The target here is an ATP-binding protein from Methanobacterium, and the binder is a 67-residue minibinder.

Target sequence: MVQCTALNISTKLEKIPILSKFIGNSMLKFGLGDYGQFQVQLAVEEAVTNIIKHGSLEVNDKISIKCQKRDNEIHIIIEDPGKPFNQKDVCEPDLKISPLKRDPGGLGIYFIKKYMDKINYTYKDGKNILTLIKYIK

Starting binder: SEAKIIALLIGQRYAYYKKEYGKDNPEFRAYYLDKIFKMLYLFYKNGEIESPEDLSEAIDFVFRLLQ

Folding the sequences together gives this model.
Amino acid sequence: MVQCTALNISTKLEKIPILSKFIGNSMLKFGLGDYGQFQVQLAVEEAVTNIIKHGSLEVNDKISIKCQKRDNEIHIIIEDPGKPFNQKDVCEPDLKISPLKRDPGGLGIYFIKKYMDKINYTYKDGKNILTLIKYIK
Amino acid sequence: SEAKIIALLIGQRYAYYKKEYGKDNPEFRAYYLDKIFKMLYLFYKNGEIESPEDLSEAIDFVFRLLQ
């Protein structure tokens, strides 16, 4: 059985607490424990904050967040109409370097990669499509 | 400790918010502070903070980051 939840938010940072509550409720519904809920919340908040900060979004643009439970995997699909991301910034993990030695801008990407089990990114039809995958254990 | 690093990240997010909106927002400050303390509780509950000294240091570090 596939369970789905969805949220659209404006491009304002003041929407982050609403996003966090939506993610927490969705992860709870899908059976993820409280530590996993925090991990996913941290990762999604960082991803969406980066979109707002760097995406060159218009005031009427929306960021779409969809959560899907697929067997023992949770898929969180984040779409925004901003300019394309640099795939190297998203897909190049180096968890050997201490987070304390990273530039402040790289700290969030480190935790996205550390806490999510898979990360997929594509740019299609004028949208960034970021998929974060968390396993249910 | 990972708790200190996450507290740094959360503090950086709040600092970015303050810079973008040009003022301290008590509601957002409370939100990020609550998030940090929830993280500390979860790490303690899951054995990631193994001693009272580690917990005290993590708490002190969190407060310094939010100043």
């Amino acid at each position: 059985m596939v369970q789905c939840t969805a949220l659209n938010i404006s491009t304002k940072l003041e929407k982050i607490p609403i996003l966090s509550k939506f993610i927490g409720n969705s992860m709870l519904k899908f059976g993820l424990g409280d530590y996993g809920q925090f991990q996913v919340q941290l990762a999604v908040e960082e991803a969406v904050t980066n979109i707002i900060k760097h995406g060159s979004l218009e005031v009427n643009d929306k960021i779409s967040i969809k959560c899907q439970k697929r067997d023992n995997e949770i898929h969180i699909i984040i779409e925004d109409p901003g300019k394309p991301f640099n795939q190297k910034d998203v897909c190049e993990p180096d968890l050997k370097i201490s987070p304390l030695k990273r530039d402040p801008g790289g700290l969030g990407i480190y935790f996205i990669k550390k806490y999510m089990d898979k990360i997929n990114y594509t740019y299609k039809d004028g949208k960034n499509i970021l998929t974060l995958i968390k396993y249910i254990k | 400790s990972e708790a200190k690093i996450i507290a740094l990240l959360i503090g950086q997010r709040y600092a970015y918010y303050k810079k973008e909106y040009g003022k301290d927002n008590p509601e957002f400050r409370a939100y990020y502070l609550d998030k940090i303390f929830k993280m500390l509780y979860l790490f303690y509950k899951n054995g990631e903070i193994e001693s009272p000294e580690d917990l005290s240091e993590a708490i002190d570090f969190v407060f310094r980051l939010l100043q």

All the structures and outcomes below were computed, not measured at the bench, so read every effect on binding as a prediction from models.

If we introduced K45F into the starting binder, what we saw was looser predicted binding. K45 is on the binder's second helix, where its positive charge formed a salt bridge with the target's D34. The model couldn't settle on a position for F45. A neutral aromatic ring can't pair with an acid the way lysine does, which may be part of the reason. The starting binder stayed as the working design.

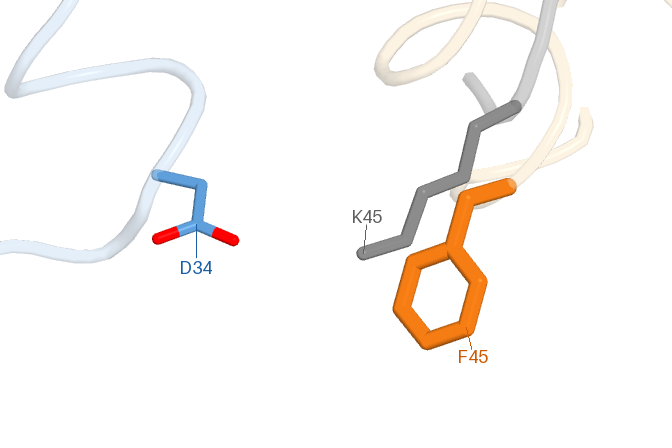
Close-up of K45F, with the old side chain in gray, the new one in orange and the target's D34 in blue. Throughout, dashed lines are the polar contacts of just the one model drawn; only those that persist from model to model count as bonds in the text.

When L8E was introduced, the modelled complex with the target was no different, give or take. L8 is on the binder's first helix and rested against the target's L107. E8 gave that up for a marginal touch on the target's L100, and two neighbors lost a little too: binder E2 let go of F111, and binder I5 let go of L100. A charged side chain is a poor partner for leucine, so the likeliest reading is that L8 wasn't contributing much to begin with. The working design didn't change.

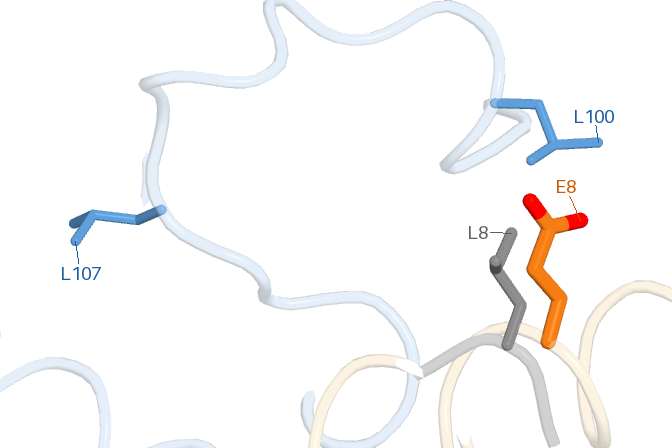
Close-up of L8E, with the target's L100 and L107.

Basically, L42Q pushed predicted binding downward. The binder's L42, on helix 2, sat against the target's D34, Y35 and F38. Q42 had no position the model could commit to. Glutamine is about leucine's size but polar, so the probable cost was greasy contact with the two aromatics. The swap wasn't kept.

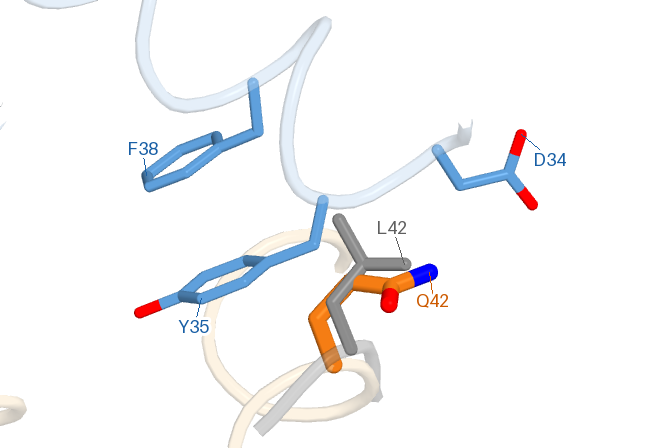
Close-up of L42Q, with the target's D34, Y35 and F38.

If we introduced E2P, what we saw was steady predicted binding. That's a bit surprising on paper, because E2, near the start of helix 1, had a salt bridge with the target's K114, a hydrogen bond to Y115 and contact with F111. P2 had no lasting contact with the target at all. Binder L9 also lost its touch on G108, while binder E48 picked up a hydrogen bond to the target's Y35. That new bond may have offset some of the loss, but the contacts don't really settle it. The working design stayed put.

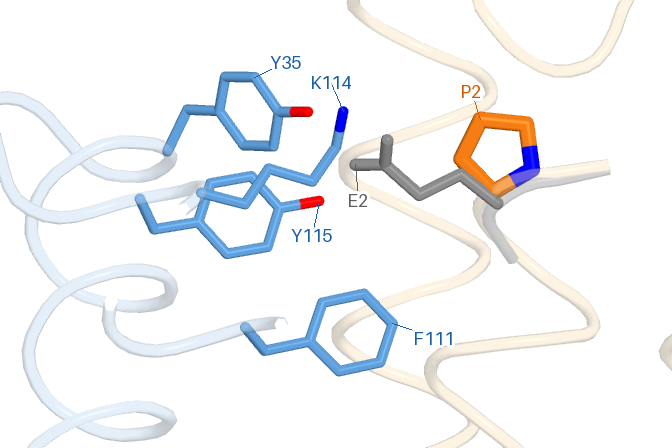
Close-up of E2P, with the target's Y35, F111, K114 and Y115.

When Y16T, E20L and K35H were introduced together, the modelled complex with the target was weaker by a wide margin. On helix 1, Y16 had packed against the target's L13 and K53, and E20 against L13. On helix 2, K35 had a salt bridge with the target's E45. None of the three replacements could be placed with confidence. Threonine is much smaller than tyrosine, and histidine is a less dependable positive charge than lysine, but with three swaps at once we can't say which did the damage. The working design carried on without them.

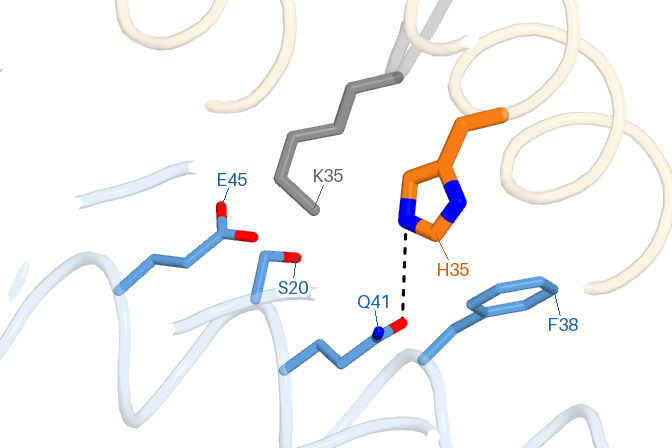
Close-up of K35H, with the target's S20, F38, Q41 and E45.

Basically, Y31S pushed predicted binding sharply downward. Y31 is on helix 2, and its ring lay against the target's P17 and S20 while it hydrogen-bonded to S20 and E45. The model found no reliable position for S31. Serine is polar but tiny and has no ring, so it probably left most of that surface uncovered. Y31 stayed in the working design.

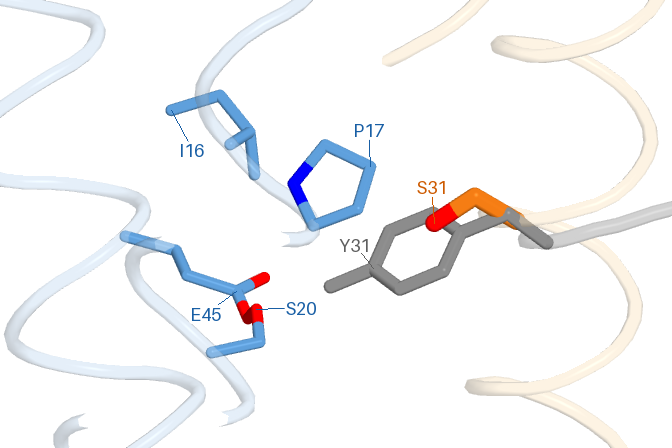
Close-up of Y31S, with the target's I16, P17, S20 and E45.

If we introduced L42E, what we saw was looser predicted binding. This was the binder's L42 again, the helix 2 leucine set against the target's D34, Y35 and F38. E42 put a negative charge close to D34, which is also negative, and repulsion between the two likely hurt. Nearby, K45 lost its salt bridge with D34 and Q12 lost its contact with P104, although E48 gained a hydrogen bond to Y35. The working design kept its leucine.

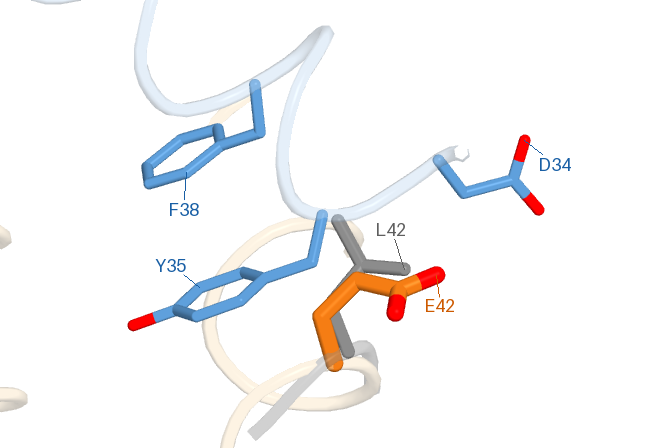
Close-up of L42E, with the target's D34, Y35 and F38.

When Y21H was introduced, the modelled complex with the target was no different to speak of. Y21, on helix 1, packed against the target's L13 and hydrogen-bonded to that residue's backbone. H21 made a hydrogen bond to the neighboring E14 instead. Histidine is also a ring that can hydrogen-bond, so one polar contact may simply have stood in for another. The swap wasn't carried forward.

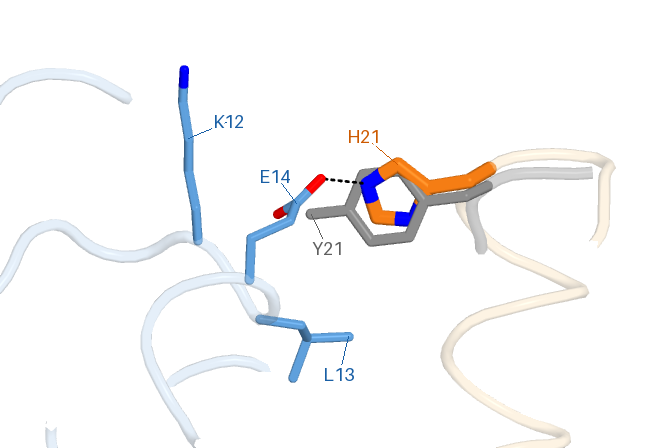
Close-up of Y21H, with the target's K12, L13 and E14.

Basically, Y31N pushed predicted binding far downward. The tyrosine it replaced was the one covering the target's P17 and S20 and hydrogen-bonding to S20 and E45. N31, like the serine variant, had no position the model trusted. Asparagine can hydrogen-bond, so polarity alone doesn't seem to be enough here; the missing ring is the more likely problem. Y31 stayed.

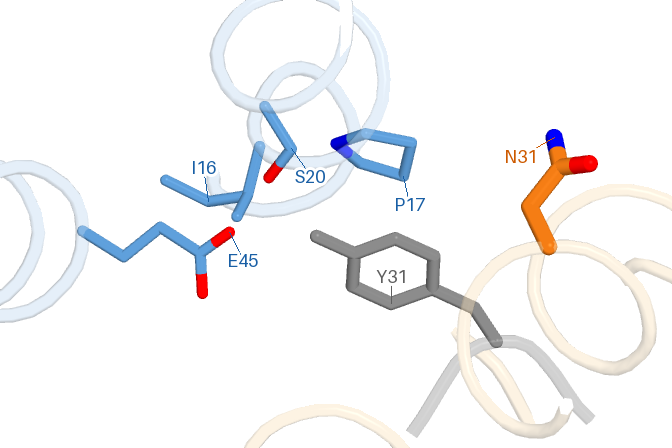
Close-up of Y31N, with the target's I16, P17, S20 and E45.

If we introduced Y17R, what we saw was much looser predicted binding. Y17 is on helix 1, and its ring packed on the target's L13. R17 couldn't be placed with any confidence. Arginine is long enough to reach, but it swaps an aromatic face for a charge, which is probably a bad trade beside a leucine. The working design was unchanged.

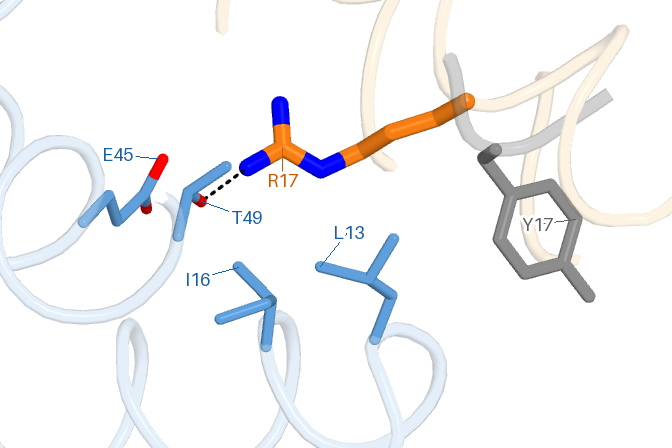
Close-up of Y17R, with the target's L13, I16, E45 and T49.

When L42P was introduced, the modelled complex with the target was far weaker. The binder's L42 was still the residue filling in against the target's D34, Y35 and F38, and P42 had no dependable position there. Proline is nonpolar, so greasiness wasn't the obvious issue. It does tend to disrupt a helix, though, and this position is within helix 2, so the damage may have gone beyond one side chain. Leucine stayed.

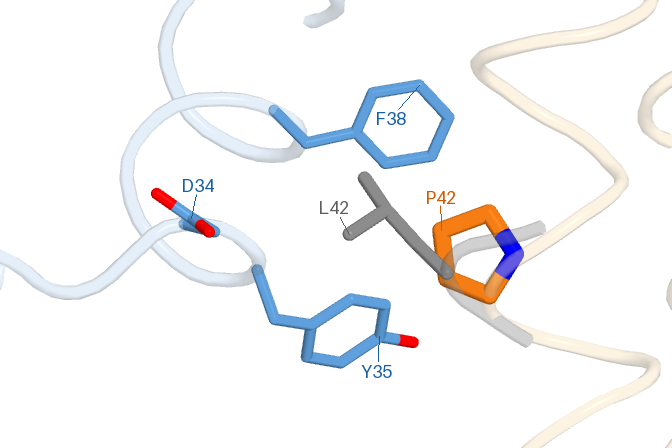
Close-up of L42P, with the target's D34, Y35 and F38.

Basically, R13K + Y16V + Y31F pushed predicted binding nowhere. On helix 1, K13 kept the salt bridges that R13 had with the target's E45 and E46, but lost the hydrogen bond to the backbone of the target's L42. V16 only grazed L13 and K53, where Y16 had packed properly. On helix 2, F31 still covered P17 and S20 but lost the tyrosine's hydrogen bonds. Binder K35 gained a hydrogen bond to S20, while binder L8 and Q12 let go of L107 and P104. Keeping the charge at 13 and the ring at 31 plausibly limited the harm, though the three effects can't be separated. The working design stayed as it was.

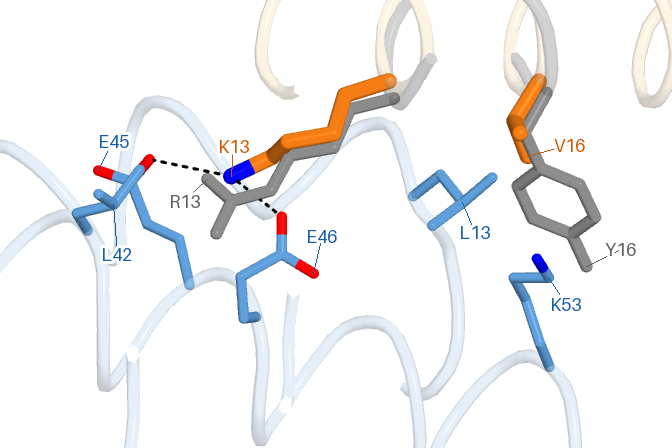
Close-up of R13K and Y16V, with the target's L13, L42, E45, E46 and K53.

If we introduced K45R, what we saw was tighter predicted binding. R45 kept the salt bridge to the target's D34 that K45 had made from helix 2. Elsewhere, binder E48 gained a hydrogen bond to Y35, and binder Y21 lost its bond to the backbone of L13. Arginine keeps the positive charge, which suits D34, but the contacts alone don't clearly explain the gain. R45 went into the working design.

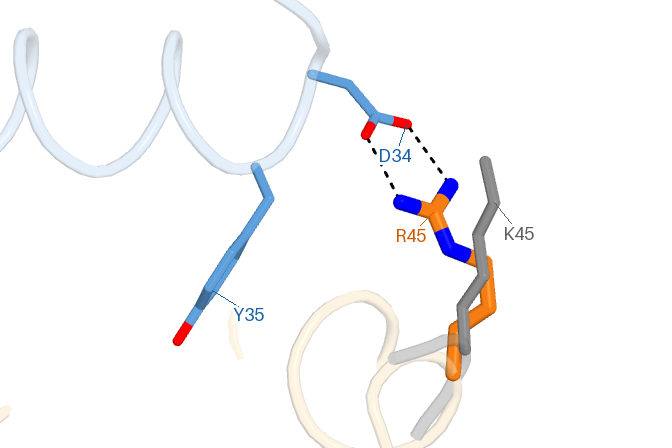
Close-up of K45R, with the target's D34 and Y35.

When K35M was introduced on top of that, the modelled complex with the target was tighter. K35, on helix 2, had a salt bridge with the target's E45. M35 gave that up and only brushed F38, L42 and E45. Meanwhile, binder Y17 gained a hydrogen bond to E45 and contact with I16, and binder E2 touched Y115. One plausible reading is that a flexible, nonpolar side chain suits the greasy residues there, with Y17 taking over E45. M35 joined R45 in the working design.

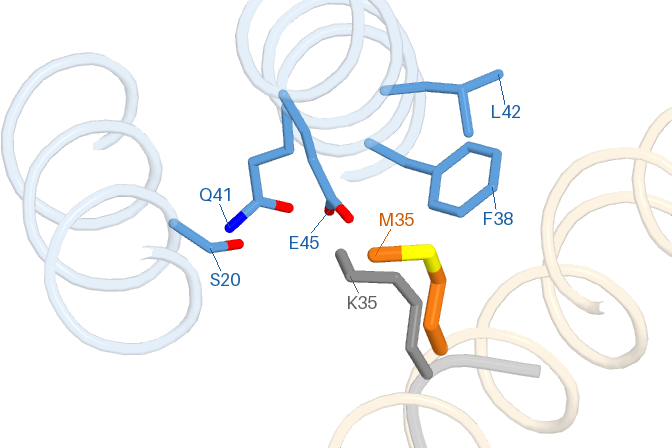
Close-up of K35M, with the target's S20, F38, Q41, L42 and E45.

Basically, S1D + R13S + Y31H pushed predicted binding downward. Position 1, in the loop before helix 1, touched nothing on the target before or after. S13 kept a hydrogen bond to the target's E46 but lost arginine's salt bridges with E45 and E46. H31 held on to P17 and E45 but let go of I16 and S20. Losing the charge at 13 looks like a fair suspect, since serine is short and neutral, but the swaps came as a set. None were kept.

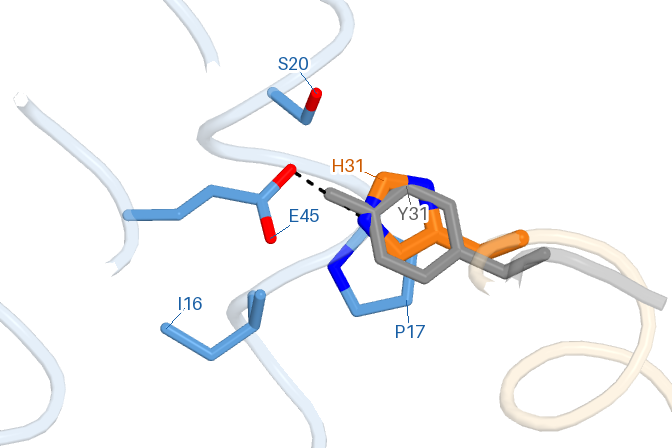
Close-up of Y31H, with the target's I16, P17, S20 and E45.

If we introduced K18V + F28L + Y31H, what we saw was far tighter predicted binding. Position 18, on helix 1, had no steady contact with the target either way. On helix 2, L28 kept L13 and P17 and exchanged E14 for I16, a nonpolar neighbor that suits leucine. H31 again held P17 and the hydrogen bond to E45. The whole binder also shifted: L9 reached P99, and I10 reached the target's L42 and F111, while E2 lost F111 and K114. That shift may matter more than any single swap, and nothing here isolates one. All three went into the working design.

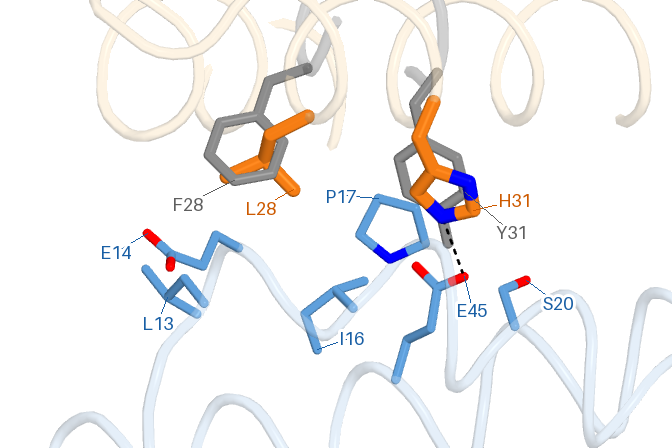
Close-up of Y31H and F28L, with the target's L13, E14, I16, P17, S20 and E45.

When R45Y was introduced, the modelled complex with the target was no different overall. R45's salt bridge with the target's D34 disappeared, and Y45 found no steady contact to replace it. So in this shifted pose the charge pair seems to be worth little by itself, which also means its loss can't fully explain the earlier phenylalanine result. R45 stayed.

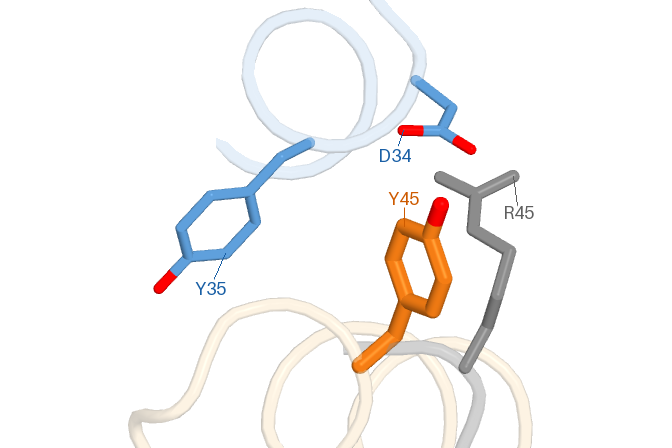
Close-up of R45Y, with the target's D34 and Y35.

Basically, E27I pushed predicted binding downward. E27, on helix 2, packed against the target's P17, and I27 barely reached it. The binder moved again: E2 regained F111, K114 and Y115, while L9 lost P99 and I10 lost F111 and Y115. Isoleucine is nonpolar but shorter than glutamate, so reduced reach may be part of it, along with the lost contacts on helix 1. The working design kept E27.

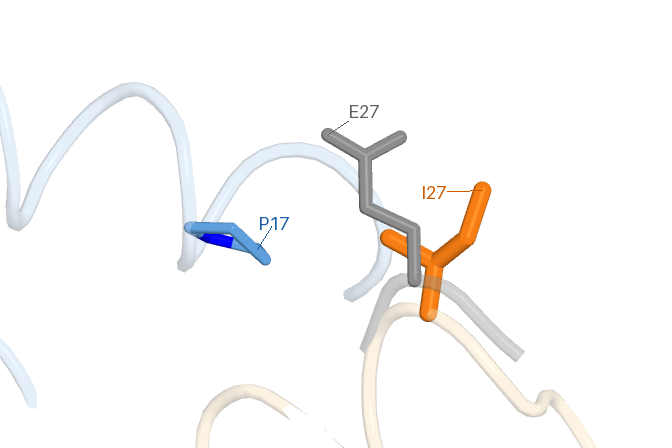
Close-up of E27I, with the target's P17.

That leaves the variant carrying K18V, F28L, Y31H, K35M and K45R as the best overall, predicted to bind far better than the starting binder.

Final binder: SEAKIIALLIGQRYAYYVKEYGKDNPELRAHYLDMIFKMLYLFYRNGEIESPEDLSEAIDFVFRLLQ

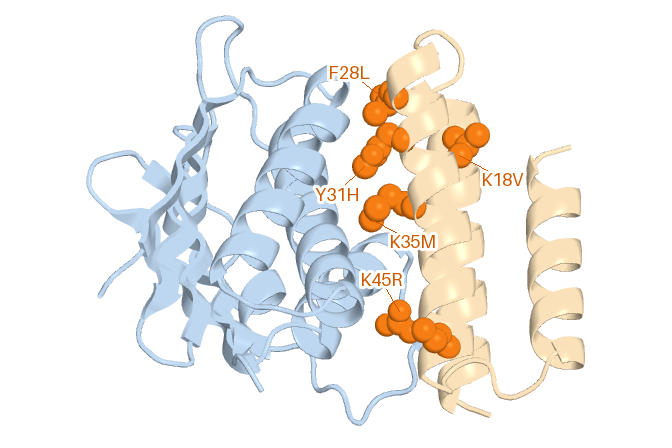
The whole final complex, with the target in pale blue, the binder in pale orange and the side chains that differ from the start as orange spheres.

So what does this target want? The predictions favor a nonpolar leucine at binder position 42, against the target's D34, Y35 and F38; polar, acidic and proline replacements all lost ground. Position 31 wants a ring over P17: serine and asparagine fell far behind, while phenylalanine and histidine were tolerated or better in some combinations, though histidine also appeared in a losing one. Keep tyrosine at 17 rather than arginine, and glutamate at 27 rather than isoleucine. Methionine at 35 beat lysine, so a salt bridge isn't automatically the better choice beside F38. Leucine at 28 looks promising against L13, I16 and P17, but it was only tested in company. A positive charge at 13 makes sense facing E45 and E46, with the same caveat. At 45, arginine was favored over lysine, yet tyrosine later matched it, so don't lean too hard on the D34 pairing. Positions 2, 8 and 21 looked forgiving in the original pose. Mostly, avoid small polar side chains where a ring covers P17, and avoid negative charge near D34.